# Shaping a nanobody against ribosomal protein bL21

The target was large ribosomal subunit protein bL21 from an unclassified Candidatus Omnitrophota bacterium, and the binder was a 117-residue nanobody.

Target sequence: MSGYAIVEAGGRQWRVEPGTQLRVNRLDAAVGSRHVIDRVLLAGDGTTVQVGQPYLPGAKVLCEVLEQTKGPKVITYKFRRRENYRKTVGHRQQLTKLLVKDIQI

Starting nanobody: QVQLVESGGGLVQPGGSLRLSCAASRSVSDVFFMGWYRQAPGKERESVASHVKGGGEKYADSVKGRFTISRDNAKNTVYLQMNSLKPEDTAVYYCTTLLSDSPEMSWGQGTQVTVSS

Backbone model:
Amino acid sequence: MSGYAIVEAGGRQWRVEPGTQLRVNRLDAAVGSRHVIDRVLLAGDGTTVQVGQPYLPGAKVLCEVLEQTKGPKVITYKFRRRENYRKTVGHRQQLTKLLVKDIQI
Amino acid sequence: QVQLVESGGGLVQPGGSLRLSCAASRSVSDVFFMGWYRQAPGKERESVASHVKGGGEKYADSVKGRFTISRDNAKNTVYLQMNSLKPEDTAVYYCTTLLSDSPEMSWGQGTQVTVSS
């Protein structure tokens, strides 16, 4: 089926179609495994559209887990004058890359 | 990325009207999706009004005939006209858009609408 959806994943909402790659907050899933997004806000095919309230009942977006990765390094510089303390703290958000395989309405 | 700021909420009596505004930091003339959602205390956020490019406008059954979504492209502003307000319309109202060149929806911070005697 050819079409699109707006889905909620990782607390954010994304436009997807088959072939779309998403980066979401890390999911506890193995690379190569299947992941189903069932929070589908709307879906359509360019001529019709269905809008959920807030989600379309029974709608699913099938994904494959491609990677468990990390986002850009975010550096926090800490300085405490009284303690003569200097520290650089790096942090990278843990992310899961998903490949959208199919949209089932 | 687009920033959205809602305004126009407030306290209103049943039967009254409000117009919500949503100022966007970028042009909204080419949106894939724009809409209004609301969330009452203890309830899930629900779609109120939406516009999908090529798909027209959709309204929740509870607001059909009373609410109208629109936009003013010159002002980069999306509107929700709310007429014949009822106590059950009490909620925080959120503006959202998905620009045609963006993969992700953007949301405003919300504006409170309270319909009470």

The site lay mostly on strands. Target Tyr4, Ile6, Leu42, Val49 and Val51 offered hydrophobic surface, while the strand from Arg12 to Arg15 offered backbone hydrogen bonds and positive charge to the nanobody's CDR3 loop. Numbering runs sequentially along each chain, not by an antibody scheme.

Each round made substitutions in the reference, meaning the best design so far. All structures and binding effects were computed rather than measured.

## Round 1

The binder received aspartate in place of Phe32, methionine in place of Gly55 and glutamine in place of Glu104. It was predicted to bind far more loosely than the reference. No reliable pose emerged, but Phe32 had packed against target Tyr4 and Arg15, and Glu104 had formed a salt bridge with target Arg12. Either loss could have mattered.

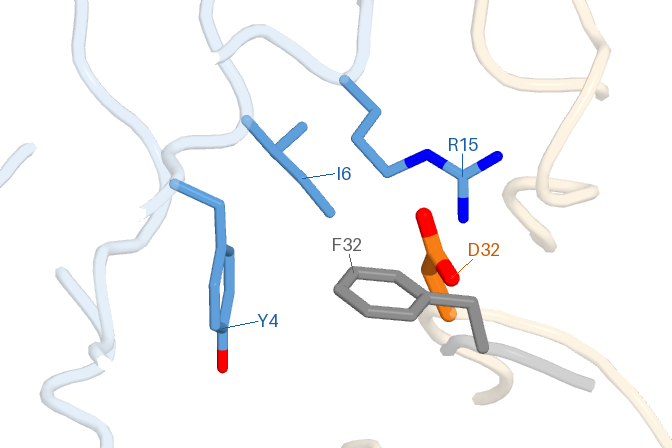
Aspartate in place of Phe32, overlaid on the earlier pose near target Tyr4, Ile6 and Arg15, with the old side chain gray, the new orange and target residues blue. These views use one predicted model apiece and draw its polar contacts as dashes; the text goes by what most predictions agree on, which may be fewer bonds.

## Round 2

With valine in place of Phe33 and histidine in place of Glu104, computed affinity was on par with the reference, which was retained. Valine kept contact with target Leu42 but lost Ile6. Histidine still lay against target Arg12 and Trp14, and a hydrogen bond to Arg12 replaced the salt bridge, suggesting that the negative charge was dispensable.

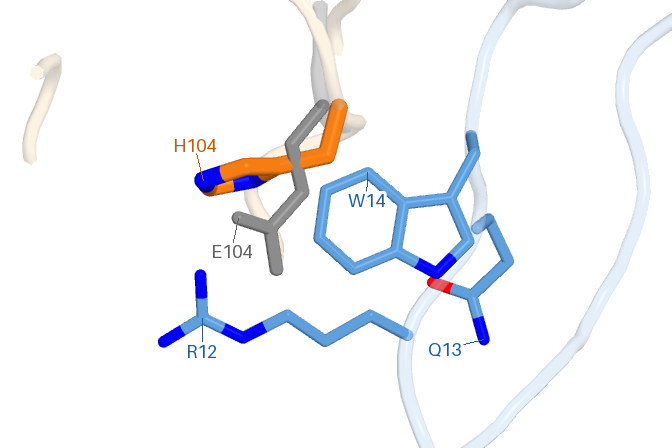
Histidine in place of Glu104, beside target Arg12, Gln13 and Trp14.

## Round 3

Tryptophan in place of Phe32, phenylalanine in place of Leu98 and glycine in place of Glu104 were expected to lower affinity sharply. The variant could not be placed with confidence. Phe32 and Leu98 had both leaned on target Arg15, so enlarging them together may have caused crowding, while glycine removed a side chain that had met target Arg12 and Trp14.

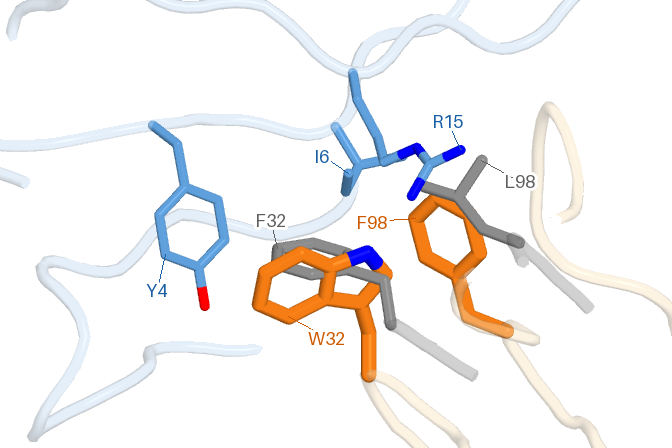
Tryptophan in place of Phe32 and phenylalanine in place of Leu98, near target Tyr4, Ile6 and Arg15.

## Round 4

For valine in place of Phe33 and aspartate in place of Pro103, the prediction was essentially flat, and neither was kept. Valine this time reached both target Ile6 and Leu42. Aspartate preserved the backbone hydrogen bond with target Arg15 and added a salt bridge to it, while binder Ser47 gained a backbone hydrogen bond to target Gln53. The added contacts brought no evident benefit.

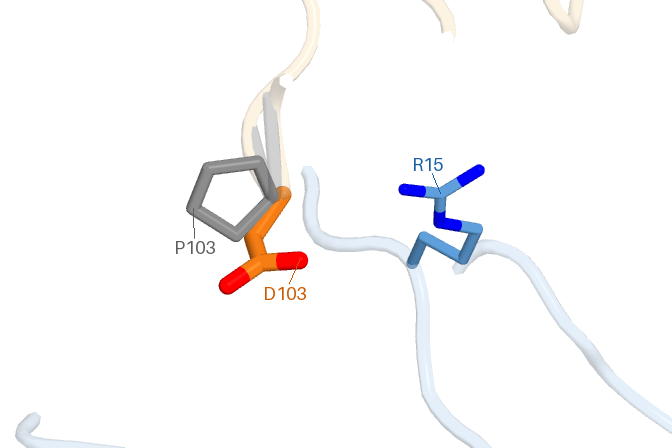
Aspartate in place of Pro103, beside target Arg15.

## Round 5

After methionine in place of Phe33 and glycine in place of Pro103, the modelled interface was far less stable, with no dependable pose. Phe33 had covered target Ile6 and Leu42, and Pro103 had paired its backbone with that of target Arg15. Glycine may have loosened this pairing, though methionine's effect was not separated.

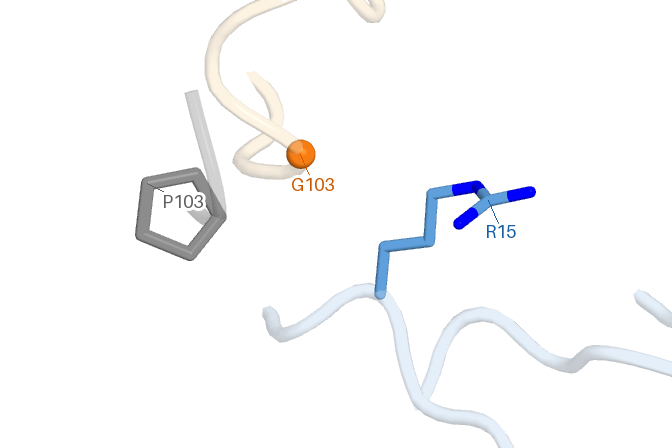
Glycine in place of Pro103, beside target Arg15.

## Round 6

With tyrosine in place of Val52 and histidine in place of Leu98, predicted binding was much weaker than for the reference. The geometry was uncertain. Val52 had rested on target Val49, and Leu98 on target Ile6 and Arg15, where more polar rings may have fitted poorly.

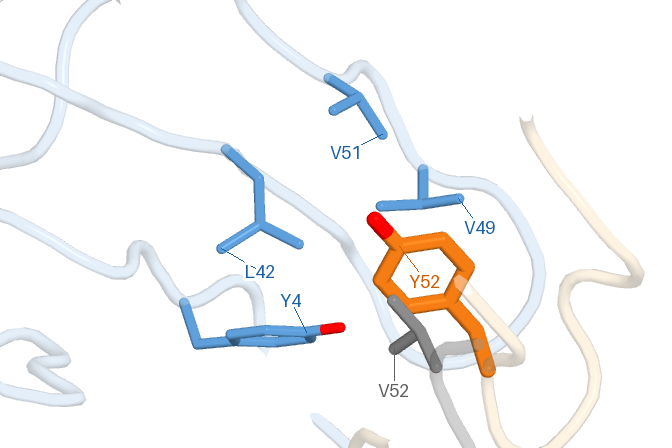
Tyrosine in place of Val52, among target Tyr4, Leu42, Val49 and Val51.

## Round 7

Glutamate in place of Ser50 and proline in place of Lys58 gave a binder predicted to be far looser, without a convincing pose. Ser50 had only grazed target Val51, while Lys58 had packed against it. A charge near this hydrophobic residue, or proline's constraint on the backbone, could have been responsible.

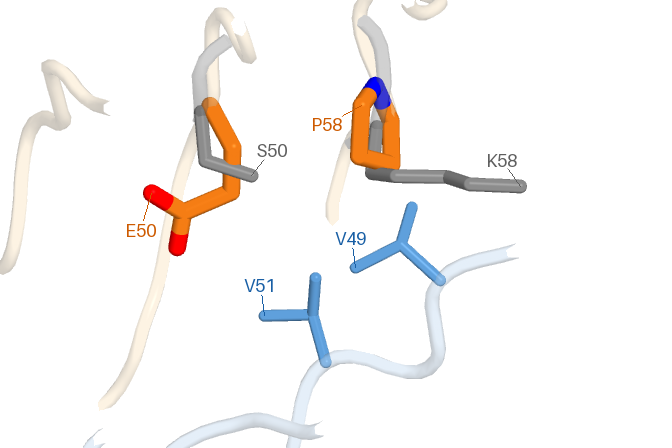
Proline in place of Lys58 and glutamate in place of Ser50, overlaid on the earlier pose near target Val49 and Val51.

## Round 8

With asparagine in place of Gly55 and glutamine in place of Pro103, computed affinity improved, and this variant became the reference. Gly55 had merely brushed target Val49, whereas asparagine packed against it and hydrogen-bonded to the backbone of target Thr48. Glutamine kept the backbone pairing with target Arg15 and added contact with Trp14. Either amide, or both, may have helped.

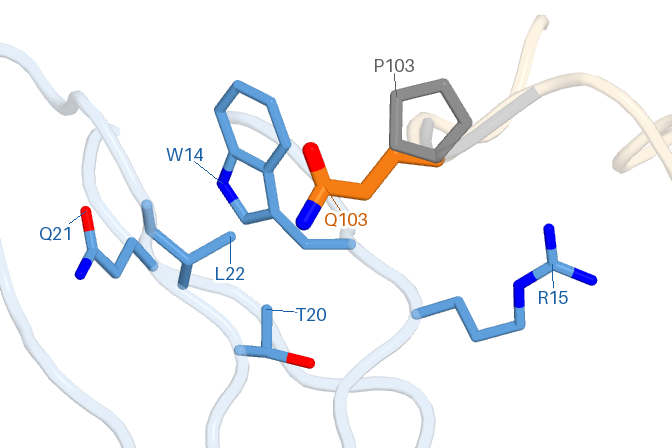
Glutamine in place of Pro103, near target Trp14, Arg15, Gln21 and Leu22.

## Round 9

Methionine in place of Val52 and tryptophan in place of Asn55 were expected to reduce affinity greatly. Methionine pressed against target Tyr4, Leu42 and Val49, which valine only skimmed in this reference. Tryptophan met target Gly46, Thr47 and Val49 but gave up the hydrogen bond to Thr48, and binder Lys58 lost target Val51. Those losses perhaps outweighed the new packing.

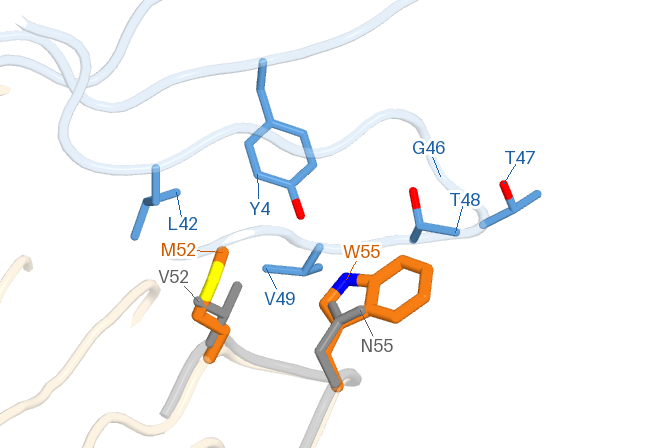
Tryptophan in place of Asn55 and methionine in place of Val52, near target Tyr4, Leu42 and Gly46 through Val49.

## Round 10

For glutamate in place of Leu98, lysine in place of Leu99 and tyrosine in place of Glu104, predicted binding was steeply down. No trustworthy complex resulted. Leu99 had scarcely met target Arg15; likelier costs were a charge where Leu98 had covered target Ile6, or the altered partner for target Arg12.

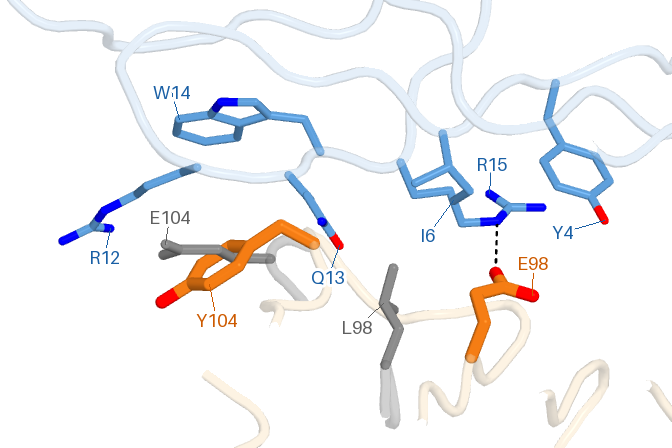
Tyrosine in place of Glu104 and glutamate in place of Leu98, near target Ile6, Arg12, Trp14 and Arg15.

## Round 11

After tyrosine in place of Phe32, glutamate in place of Lys58 and asparagine in place of Ser100, the interface was predicted to be much less stable. Phe32 had contacted target Tyr4 and Arg15, Lys58 had lain across target Val49 and Val51, and Ser100 had made a backbone hydrogen bond to target Arg15. With no settled pose, the cause remained unclear.

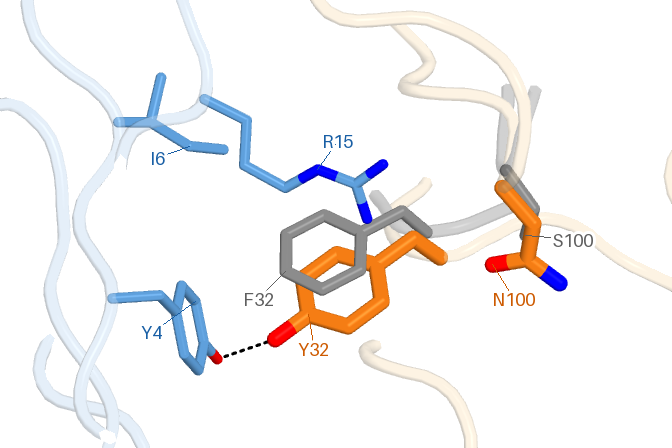
Tyrosine in place of Phe32 and asparagine in place of Ser100, near target Tyr4, Ile6 and Arg15.

## Round 12

With isoleucine in place of both Phe32 and Leu98, and asparagine in place of Ser100, modelled binding was far weaker and the pose doubtful. Isoleucine is hydrophobic but branches close to the backbone, so it may not have reproduced the earlier packing on target Tyr4, Ile6 and Arg15. The asparagine could also have contributed.

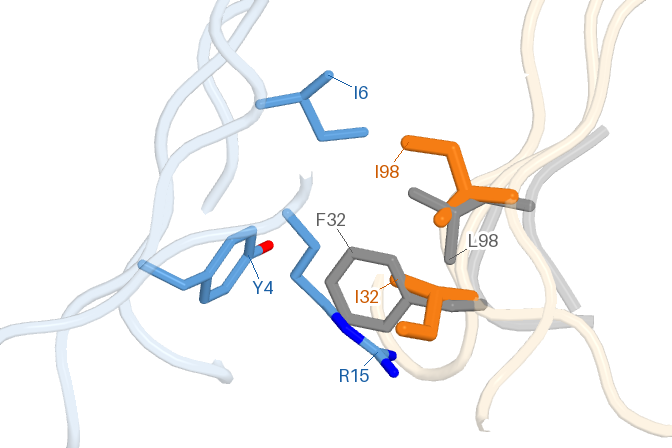
Isoleucine in place of Phe32 and Leu98, overlaid on the earlier pose near target Tyr4, Ile6 and Arg15.

## Round 13

Aspartate in place of both Leu98 and Ser102 left a binder predicted to hold much more loosely. Asp98 formed a salt bridge with target Arg15 but lost Ile6. Binder positions 100 and 102 lost their backbone hydrogen bonds to that arginine. Binder Gln103 shifted from target Trp14 to Thr20, and binder Met105 picked up target Trp14. Charge pairing apparently could not repay the losses.

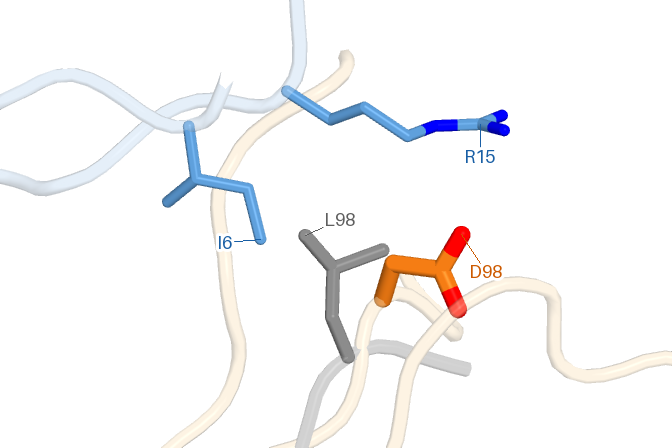
Aspartate in place of Leu98, beside target Ile6 and Arg15.

## Round 14

With glutamate in place of both Phe32 and Ser102, and methionine in place of Lys58, computed affinity declined steeply. Glu32 retained target Arg15 but lost Tyr4, and Met58 retained target Val51 but lost Val49. Glu102 made no lasting contact, and binder Gln103 left target Trp14. Again, acids seemed poor replacements for the packing and hydrogen bonding around target Arg15.

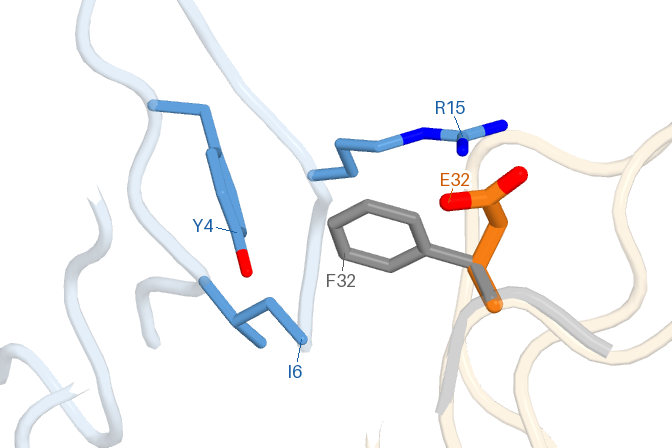
Glutamate in place of Phe32, near target Tyr4, Ile6 and Arg15.

## Round 15

Phenylalanine in place of Leu98, glycine in place of Ser100 and leucine in place of Ser102 were expected to cut affinity severely. No credible arrangement was found. All the original residues had engaged target Arg15, the serines through backbone hydrogen bonds, so the substitutions may have reshaped the loop around it.

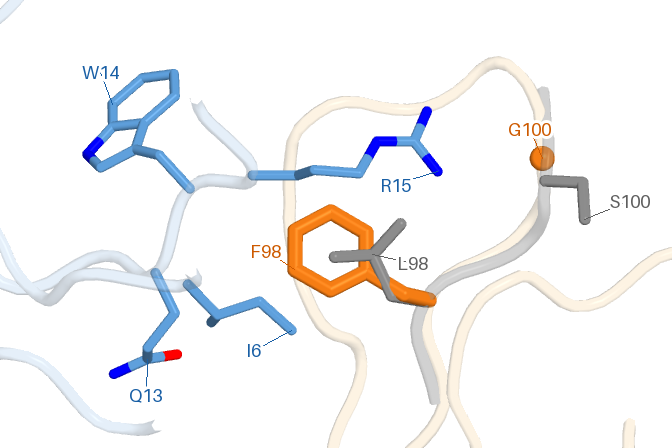
Phenylalanine in place of Leu98 and glycine in place of Ser100, near target Ile6 and Gln13 through Arg15.

## Round 16

For arginine in place of both Ser100 and Glu104, and leucine in place of Gln103, the prediction was a large drop in binding. Arg100 lost the hydrogen bond to target Arg15, and Leu103 kept its backbone pairing but left target Trp14. Arg104 still packed there, yet put positive charge beside target Arg12, plausibly turning attraction into repulsion. A new hydrogen bond from binder Asn55 to the backbone of target Thr47 did not compensate.

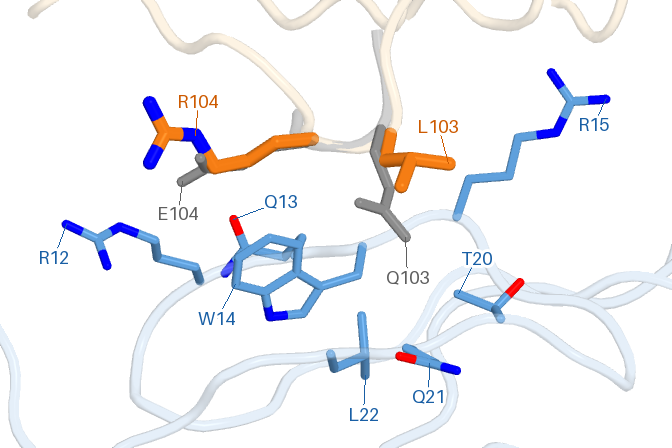
Leucine in place of Gln103 and arginine in place of Glu104, near target Arg12, Trp14 and Arg15.

## Round 17

After tyrosine in place of Leu98 and tryptophan in place of Leu99, the computed interface was far less stable and its geometry unresolved. Leu98 had fitted against target Ile6 and Arg15, which Leu99 approached only lightly at the arginine. The large rings may have overfilled this space.

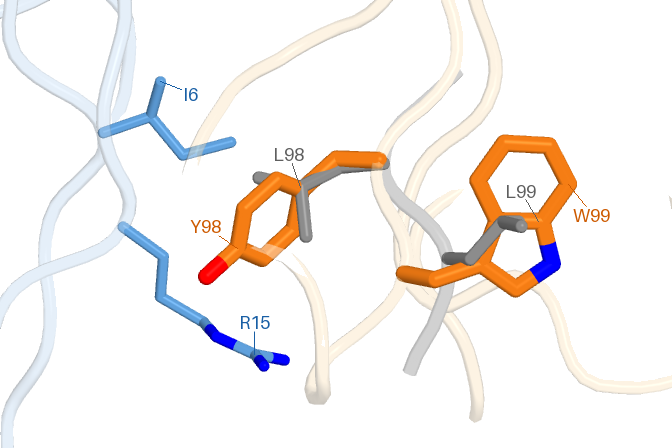
Tyrosine in place of Leu98 and tryptophan in place of Leu99, overlaid on the earlier pose near target Ile6 and Arg15.

## Round 18

With tryptophan in place of Phe32, arginine in place of Lys53 and alanine in place of Gly56, predicted binding was stronger, and all were carried into a new reference. Tryptophan kept target Tyr4 and Arg15 and also reached Ile6, while binder Val52 gained packing on target Leu42. Binder positions 53 and 56 made no steady target contact before or after. The broader ring is thus a plausible explanation, though it was not tested alone. Its presence in round 3 suggests that the accompanying substitutions mattered.

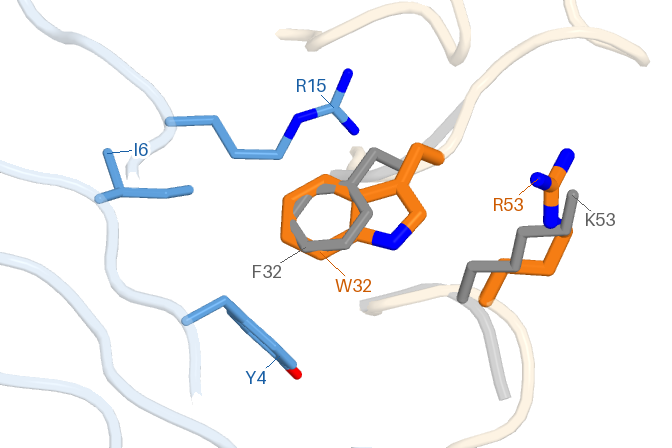
Tryptophan in place of Phe32 and arginine in place of Lys53, shown with target Tyr4, Ile6 and Arg15.

## Round 19

Serine in place of Trp32 and valine in place of Gln103 gave a binder predicted to be far looser, with no reliable pose. Serine was presumably too small to span target Tyr4, Ile6 and Arg15. In this reference, Gln103 had packed against target Trp14 and Leu22 and hydrogen-bonded to the backbone of Gln21, a bond valine's side chain cannot make.

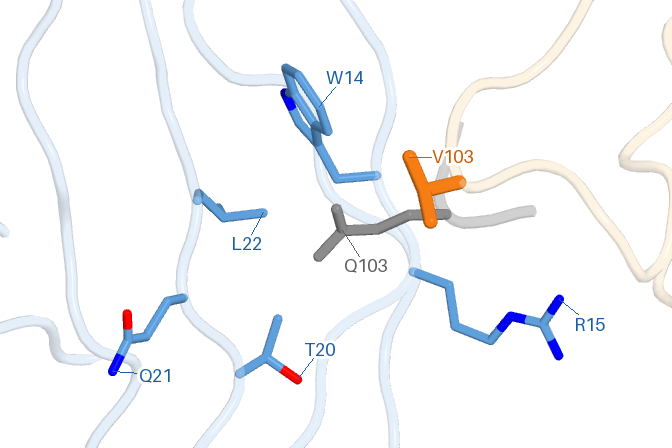
Valine in place of Gln103, near target Trp14, Arg15, Gln21 and Leu22.

## The final design and what the target wants

The best design was that of round 18, predicted to bind far better than the start. It carried Asn55 and Gln103 from round 8, together with Trp32, Arg53 and Ala56.

Final nanobody: QVQLVESGGGLVQPGGSLRLSCAASRSVSDVWFMGWYRQAPGKERESVASHVRGNAEKYADSVKGRFTISRDNAKNTVYLQMNSLKPEDTAVYYCTTLLSDSQEMSWGQGTQVTVSS

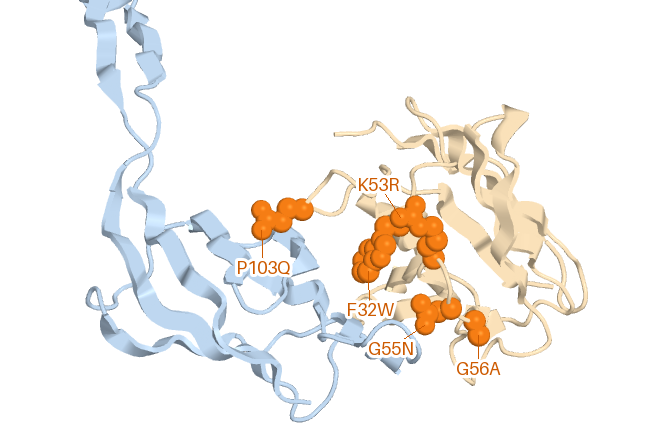
The final complex, with the target pale blue, the binder pale orange and side chains that differ from the start as orange spheres.

The predictions favored hydrophobic cover over target Tyr4, Ile6 and Arg15, supplied by a large aromatic at binder position 32 and leucine at 98. Every variant lacking Leu98 fared far worse, although each had other substitutions. Binder position 33, over target Leu42, accepted phenylalanine or valine. Around target Val49 and Val51, the preferred binder residues were a compact Val52, a small polar Asn55 and a long-chained Lys58.

Along the target strand, the predictions favored preserving backbone hydrogen bonds from binder Ser100, Ser102 and Gln103 to target Arg15, and from binder Met105 to target Gln13, which binder Trp107 also held. Glutamine at binder position 103 added side-chain contacts, and position 104 suited a partner for target Arg12, either glutamate or histidine.

The predictions disfavored combinations that put acids at binder positions 32, 98 or 102, rings at 98, extra bulk at 52 and 55, or positive charge facing target Arg12. Overall, they favored extending contacts while keeping the existing packing and backbone pairing intact.